A binder for this site on Hcp, the type VI secretion system tube protein from a Chloroflexota bacterium, faces a mixed chemical problem. The surface combines aromatic and aliphatic side chains, exposed strand backbone and several acidic residues. Covering the nonpolar groups is favorable, but any polar group stripped of water along the way needs a new partner.

All structures and binding outcomes here came from computational prediction rather than measurement.

Target sequence: MAYDAFLKFEPAVAGESTAVGHQNEIDIVSWSFGETRAAAAGGGGQHAGRVSMTDFHFTKRVDKASPALFLAVASGTHYKTATLSVRNGAFQEGQDFLKYKLSTVLVTSFSLEGHGEGSQERELDSFSLAFQKIQITYTPTSPAGVAAPADEGVDVTWDLSADGGGG

Starting binder sequence: GKSELAGQKVEARNKSGKYVIDVDIDDEEVSVFVYEKGDKENSFEESFDANDYNAIEQLLLIAIKGSEAIRKLKERKAAQ

Backbone model:
Amino acid sequence: MAYDAFLKFEPAVAGESTAVGHQNEIDIVSWSFGETRAAAAGGGGQHAGRVSMTDFHFTKRVDKASPALFLAVASGTHYKTATLSVRNGAFQEGQDFLKYKLSTVLVTSFSLEGHGEGSQERELDSFSLAFQKIQITYTPTSPAGVAAPADEGVDVTWDLSADGGGG
Amino acid sequence: GKSELAGQKVEARNKSGKYVIDVDIDDEEVSVFVYEKGDKENSFEESFDANDYNAIEQLLLIAIKGSEAIRKLKERKAAQ
């Protein structure tokens, strides 16, 4: 089963997608996201600390968004949101079954993997986003649209912004 | 409902409104309760270590699992 994945920034960073419902968004090849808990390295007591989320990592083919993302790293440009939408590629108007909405977004890294002429056919960019809030929306899909067990959508929100109080 | 982990706010919701998802966070344990509105005595409960790996993905997976478990319970009761 093939998936389609699209990334949309607000304010917009134009990509090259022609997919219905995701026109001009950025086509995404892969993504990864994880969390770690800070621990004292090599000493100083092993106390539980704040959950620290890794940056959200992406790969994409080189497209018109590449220069903008490269410059965003250098300039420290913030985006209000970045939304990754994932859908089943087998349906022309496939419902996005998974969405990751990141808020207060900073592009923290960008790298272009260049290959010598004649040795590689792919041109891939890798980039990372830091964020202060993530919302994950799961919308189950049913071929018949009838009382399928997984039709119930779930929305999980994790706001990393601490309360202003130190104490 | 909403909860906090180390000053961070965490919430899980069933988007249809059919099920309540409560998140209870201790220093080291996140407990997720899922039940049909008005039927808290027949709840699904699962917990995970707050210090473990992908906490938000765990919360998502457990919320989905709990919603499915409550639906299956209702189907079982309706078949009797």

The starting design, an 80-residue minibinder, paired its first strand with the target's backbone around Asp155 and Thr157, and laid its first helix across the target's Phe33, Ile136, Val156 and Trp158. Each trial mutated the parent sequence, meaning the best binder up to that point.

## Trial 1: Lys15Ile

Lys15Ile, in the loop after the binder's first strand, left predicted affinity about the same. Isoleucine kept the backbone hydrogen bond to target Gly153 and the contact with Val154, but lacked lysine's contacts with Thr137 and Asp155. A positive charge here therefore seemed dispensable in this design. The parent sequence stayed.

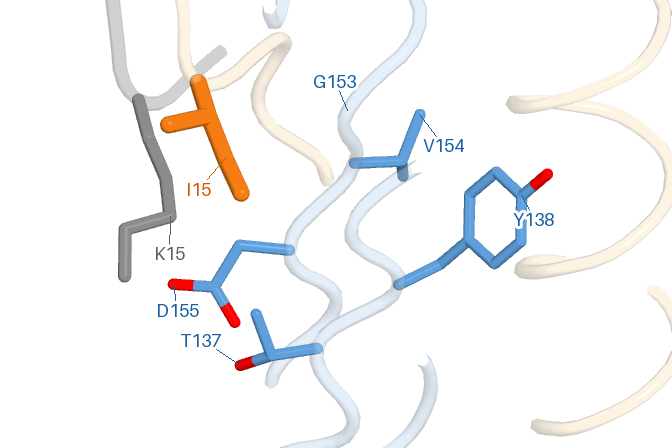
Lys15Ile near target Thr137, Gly153, Val154 and Asp155, with the old side chain gray, the new one orange and target residues blue. Each close-up shows one of several predicted models, with close polar atoms joined by dashes; the text goes by what most predictions agree on, which may be fewer bonds.

## Trial 2: Arg13Tyr and Lys18Asn

With Arg13Tyr in the first strand and Lys18Asn in the following loop, predicted affinity was far lower. Arg13 had formed a salt bridge and a backbone hydrogen bond with target Asp155, whereas Lys18 had no stable partner. The variant could not be placed reliably and was dropped. Removing two positive charges near an acidic surface may have hurt, though neither mutation was tested alone.

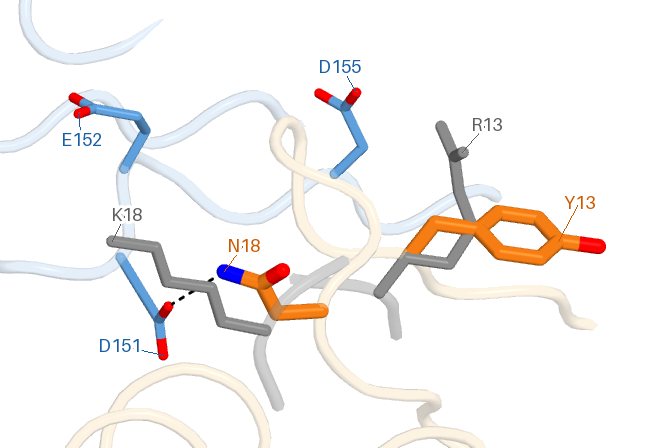
Arg13Tyr and Lys18Asn with target Asp151, Glu152 and Asp155.

## Trial 3: Ala6Asp

Ala6Asp, in the binder's N-terminal loop, made no real difference to predicted affinity. Alanine had made no lasting contact, and aspartate only grazed target Arg50. The opposite charges formed no salt bridge, and the mutation was not kept.

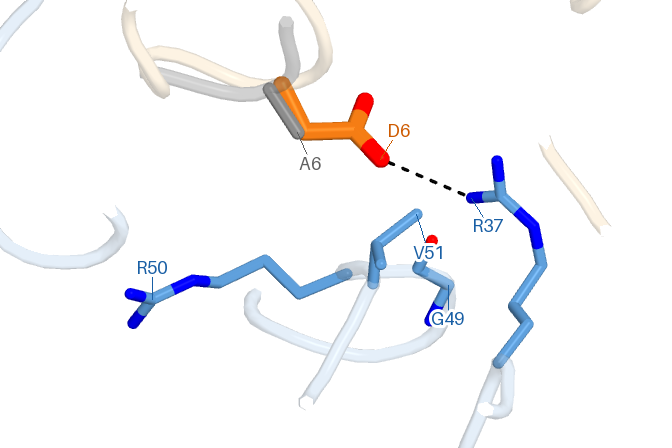
Ala6Asp near target Arg37, Arg50 and Val51.

## Trial 4: Asn51Trp

Predicted affinity was essentially unchanged by Asn51Trp, in the loop before the first helix. Asparagine had rested against target Arg37 and hydrogen-bonded to it, while tryptophan merely brushed Ala38. That hydrogen bond was apparently worth little, and the large ring found little to cover. The parent sequence remained.

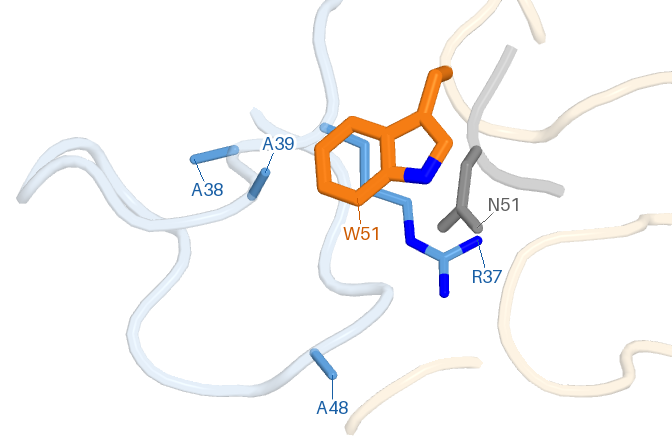
Asn51Trp beside target Arg37 and Ala38.

## Trial 5: Ser16Asn and Tyr53Arg

The loop mutations Ser16Asn and Tyr53Arg gave lower predicted affinity. Unlike serine, Asn16 engaged the target, touching Ala150 and Asp151 and hydrogen-bonding to the Ala150 backbone. Arg53, like the tyrosine, only skimmed target Glu35. The binder's Lys15 lost its contact with target Asp155, but these shifts did not clearly explain the decline. The pair was discarded.

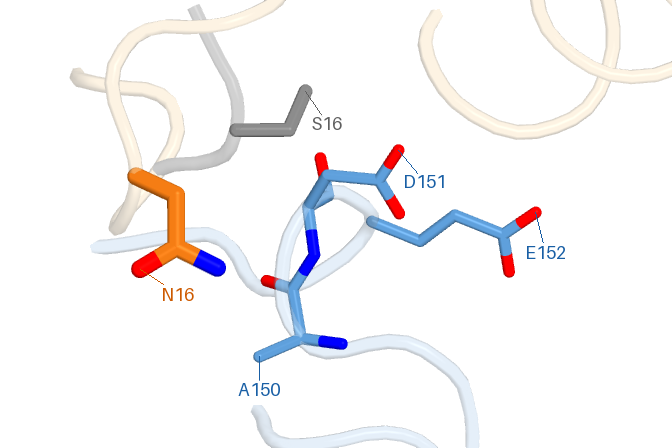
Ser16Asn beside target Ala150, Asp151 and Glu152.

## Trial 6: Lys9Tyr and Ile56Val

Combining Lys9Tyr in the N-terminal loop with Ile56Val in the first helix held predicted affinity roughly level. Tyr9 preserved the backbone hydrogen bond to target Asp159 and added contacts with that residue and Thr157. Valine, one carbon shorter than isoleucine, still met target Phe33, Ile136 and Trp158 but no longer reached Val156. A gain may have offset a loss, or both may have been minor. Neither was retained.

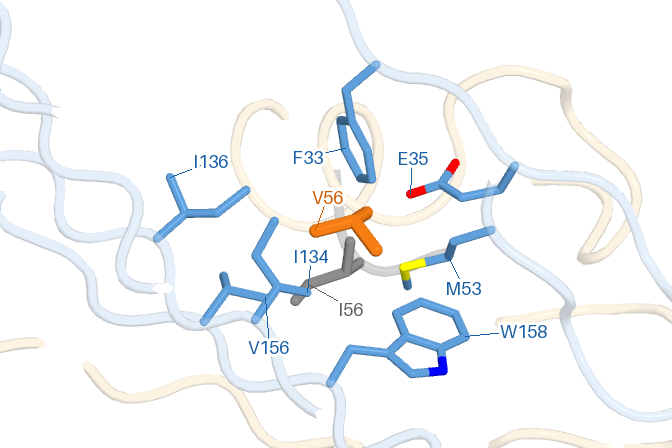
Ile56Val among target Phe33, Ile136, Val156 and Trp158.

## Trial 7: Gln8Val and Val10Tyr

Gln8Val and Val10Tyr, both just before the first strand, lowered predicted affinity sharply. Gln8 had hydrogen-bonded to target Trp158 and the Val51 backbone, and Val10 had leaned on Trp158. No dependable binding arrangement emerged. Valine's side chain cannot make glutamine's hydrogen bonds, and tyrosine may have crowded the tryptophan, so either could have been responsible. Both were dropped.

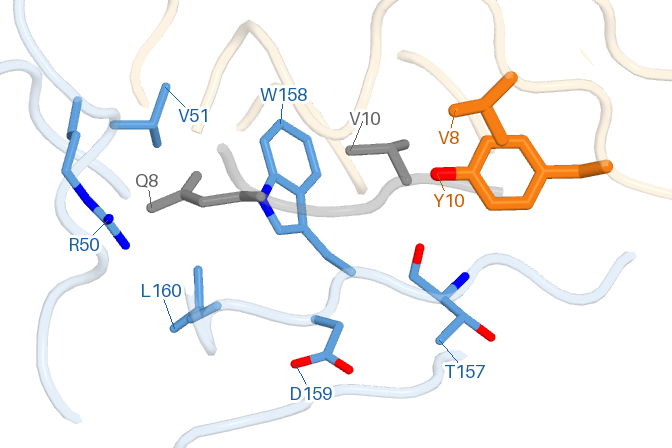
Gln8Val and Val10Tyr laid onto the earlier design's pose, near target Val51, Trp158 and Leu160.

## Trial 8: Ala12Ile and Arg13Lys

Predicted affinity was higher with Ala12Ile and Arg13Lys, neighbors in the first strand. Alanine had hardly reached the target, whereas isoleucine nestled against its Val154 and Val156. Lys13 kept the backbone hydrogen bond to target Asp155, though a simple contact replaced arginine's salt bridge.

Elsewhere, the binder's Ser16 and Asn54 gained hydrogen bonds, while its Leu59, Leu60 and Ile64 each gave up a nonpolar contact. Isoleucine was a plausible source of the gain, since it suits a strand and could shield the two valines, but this trial could not separate the mutations. The double mutant became the parent sequence.

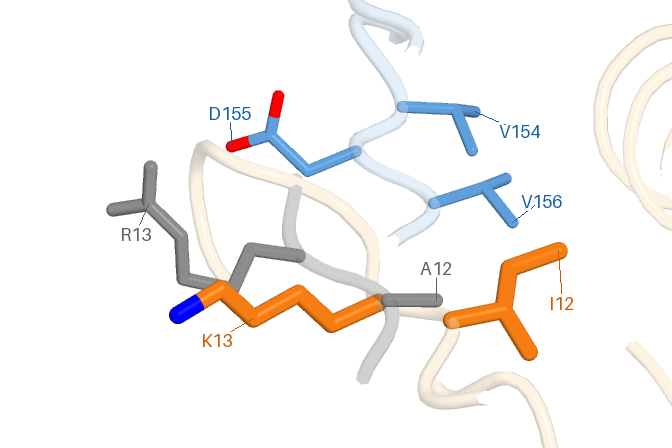
Ala12Ile and Arg13Lys against target Val154, Asp155 and Val156.

## Trial 9: Ile12Ala

Ile12Ala, which restored the strand's original alanine while keeping Lys13, made predicted affinity much lower. The close fit against target Val154 and Val156 disappeared, and renewed target contacts from the binder's Leu59 and Leu60 did not compensate. This reversion isolated position 12: with Lys13 present, the larger nonpolar side chain mattered greatly. Ile12 stayed.

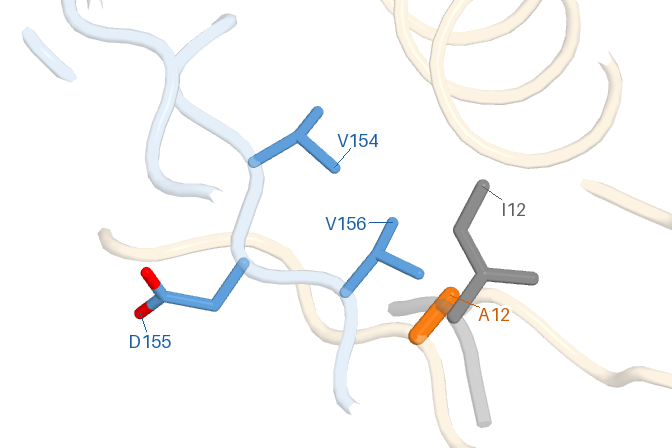
Ile12Ala opposite target Val154, Asp155 and Val156.

## Trial 10: Asn14Ile and Ala55Gly

A large drop in predicted affinity followed Asn14Ile in the first strand and Ala55Gly in the first helix. Asn14 had hydrogen-bonded to the backbone of target Asp151 and Gly153, and the Ala55 backbone to target Glu35. The binder adopted a different pose in which both new residues made only glancing contact. Isoleucine lacks asparagine's amide and glycine tends to weaken helices, so either may have contributed. The parent sequence stood.

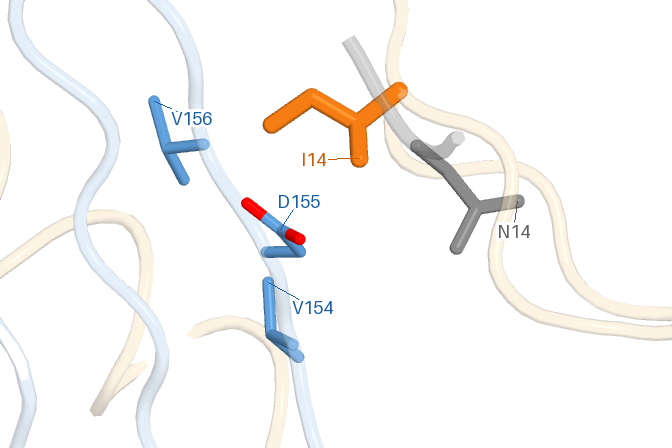
Asn14Ile near target Val154, Asp155 and Val156, with the old binder laid onto the new pose.

## Trial 11: Lys15Glu

Lys15Glu alone sent predicted affinity far lower. The loop lysine had lain along target Thr137, Gly153, Val154 and Asp155, but with glutamate the binder had no well-defined position. Since uncharged isoleucine had been tolerated in the starting design, repulsion from the target's acidic residues seemed a likelier cause than loss of the positive charge alone. Lys15 was kept.

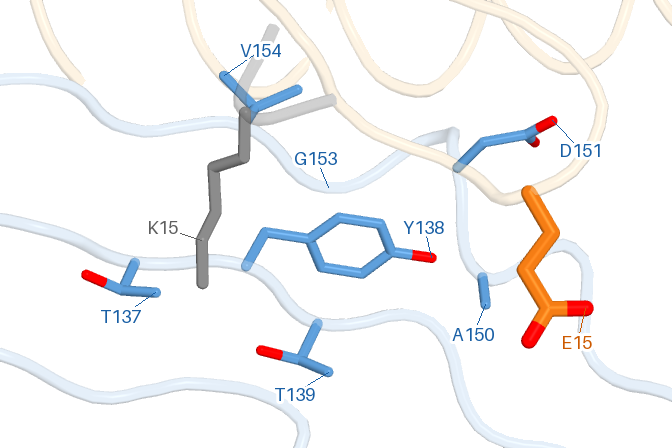
Lys15Glu laid onto the earlier design's pose, near target Thr137, Asp151, Gly153 and Val154.

## Trial 12: Lys13Gly and Lys15Arg

Together, Lys13Gly in the strand and Lys15Arg in the loop yielded much lower predicted affinity. The lysines had supplied backbone hydrogen bonds to target Asp155 and Gly153, respectively, and the variant's placement was too uncertain to show what replaced them. Glycine may have loosened the strand, or arginine may have fitted poorly despite preserving the charge. Neither was carried forward.

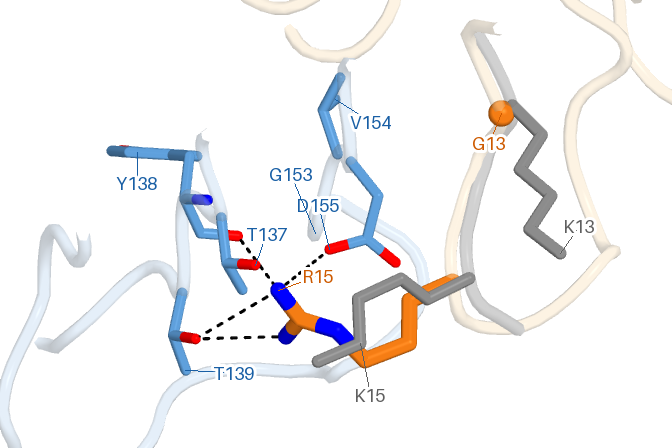
Lys13Gly and Lys15Arg with target Thr137, Gly153, Val154 and Asp155.

## Trial 13: Asp27Arg and Ile64Val

Predicted affinity fell steeply with Asp27Arg, in a loop, and Ile64Val, in the first helix. Aspartate had touched target Gln46 and His47, whereas arginine found no consistent partner. Val64 retained isoleucine's contact with target Tyr138 and added Val154. The charge reversal was thus the more obvious suspect, although the contacts hardly accounted for so large a loss. The pair was set aside.

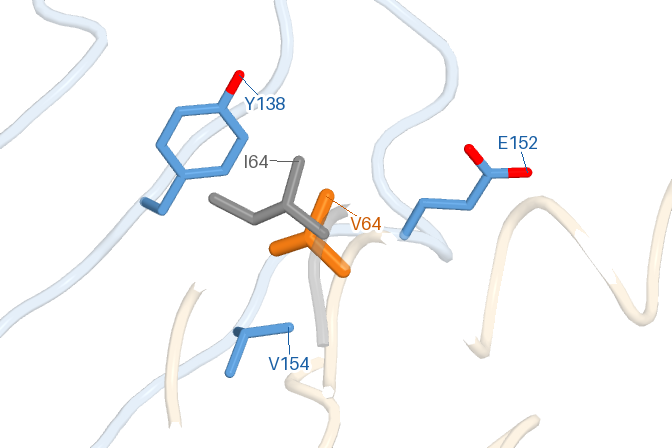
Ile64Val near target Tyr138, Glu152 and Val154.

## Trial 14: Lys15Phe and Ala50Ser

The variant carrying the loop mutations Lys15Phe and Ala50Ser had far lower predicted affinity. Phenylalanine met the same target residues as lysine and kept the backbone hydrogen bond to Gly153. Ser50 lacked the backbone hydrogen bond that alanine had made to target Arg37. That loss, or an aromatic ring beside the target's charged Asp155, could have mattered, but the cause remained unresolved. The parent sequence was unchanged.

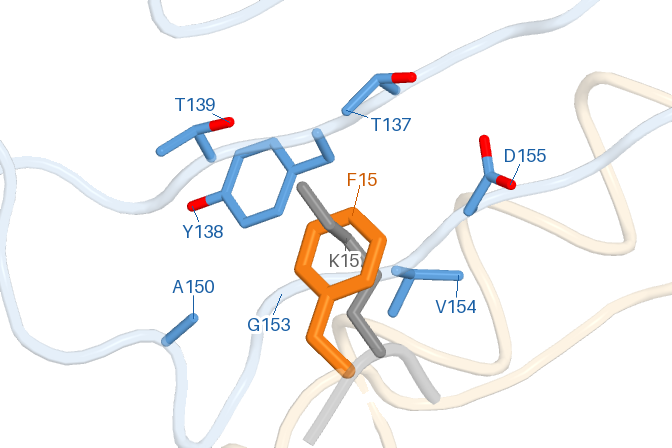
Lys15Phe beside target Thr137, Gly153, Val154 and Asp155.

## Trial 15: Lys18Met and Asp27Glu

Lys18Met and Asp27Glu, in separate loops, also left predicted affinity far lower, with no trustworthy pose. In this parent sequence, Lys18 formed a salt bridge with target Asp151, which neutral methionine could not reproduce. Glutamate kept the charge at position 27 but may have been too long beside target Gln46 and His47. Their effects could not be separated, and both were dropped.

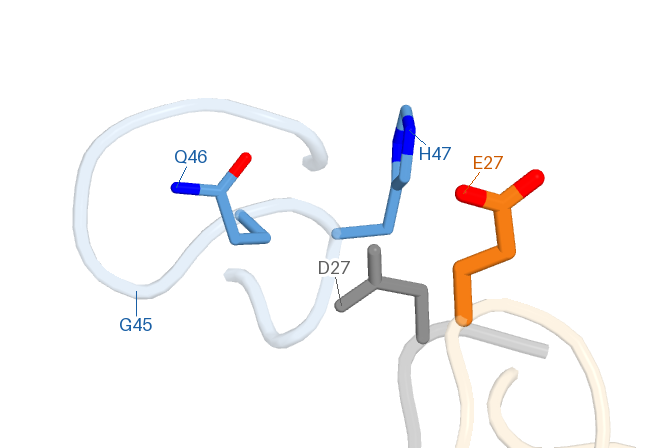
Asp27Glu laid onto the earlier design's pose, beside target Gly45, Gln46 and His47.

## Trial 16: Ala6Pro

Ala6Pro lowered predicted affinity. Proline touched target Ala48, where alanine had been free of stable contacts, so the contacts alone did not explain the result. As aspartate had been tolerated here earlier, proline's rigid backbone may have constrained the N-terminal loop unfavorably. Alanine was retained.

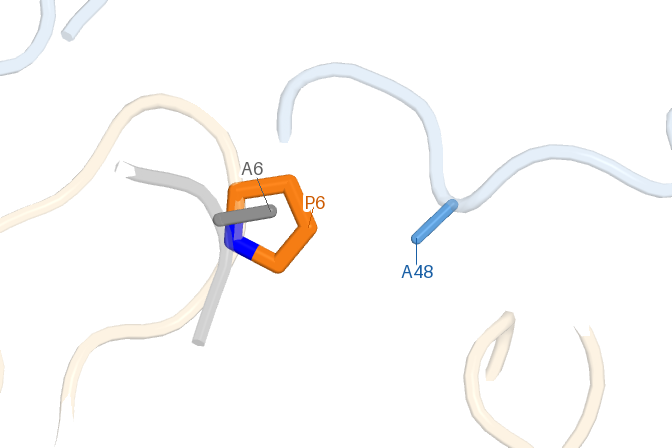
Ala6Pro next to target Ala48.

## Trial 17: Ser67Asn

Ser67Asn, in the first helix, raised predicted affinity. Serine had simply rested against target Glu152. Asparagine hydrogen-bonded to that residue and to the target's Gly153 backbone, while fitting against Tyr138, Pro140 and Val154. Its longer, polar side chain appeared well suited to this boundary between nonpolar surface and exposed polar groups.

The pose shifted, bringing the binder's Ile56 against target Thr54 and Ile134. In exchange, the backbone hydrogen bond from binder Lys9 to target Asp159 was lost, as was the contact between binder Ile12 and target Val154. The mutation was kept.

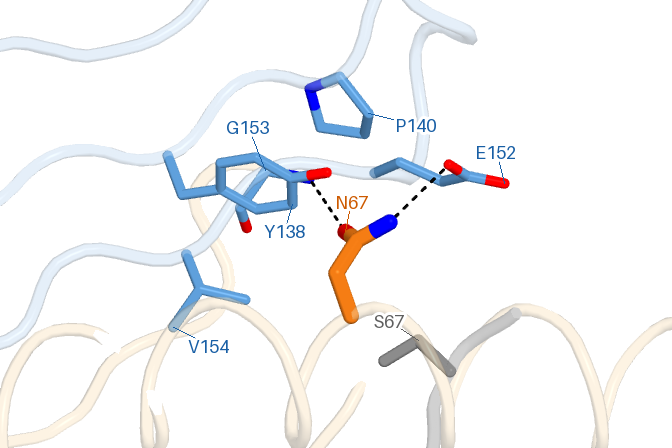
Ser67Asn among target Tyr138, Pro140, Glu152, Gly153 and Val154.

## The resulting design

The best design overall carried Ala12Ile, Arg13Lys and Ser67Asn. Its predicted affinity was far higher than that of the starting design, and its interface was modelled with confidence.

Final binder sequence: GKSELAGQKVEIKNKSGKYVIDVDIDDEEVSVFVYEKGDKENSFEESFDANDYNAIEQLLLIAIKGNEAIRKLKERKAAQ

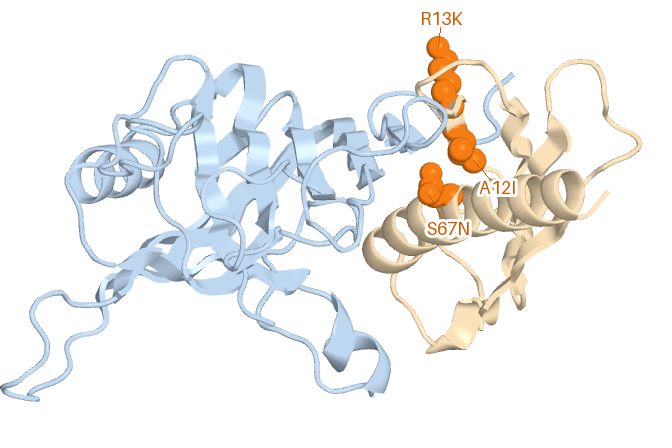
The whole final complex, with the target pale blue, the binder pale orange and side chains that differ from the start as orange spheres.

## What this target wants from a binder

The predictions favored a binder strand paired with the target's backbone through Glu11, Lys13 and Lys15, with a substantial nonpolar side chain at position 12 covering target Val156. Alongside it, the binder's Ile56, Leu59, Leu60 and Ile64 formed a nonpolar helix face over the target's Phe33, Ile136, Tyr138, Val156 and Trp158.

At the target's loop from Asp151 to Gly153, the favored design was polar. The binder's Asn14 and Asn67 supplied hydrogen bonds, and its Lys18, Arg71 and Lys74 formed salt bridges with the acidic residues. Of these positions, only 67 was tested on its own.

The clearest things to avoid, according to the predictions, were alanine at binder position 12, glutamate at 15 and proline at 6. Paired mutations also suggested caution about glycine in the strand or helix, removing Asn14 or Lys18, and altering Gln8, Val10 or Asp27, without establishing which partner in each pair was responsible.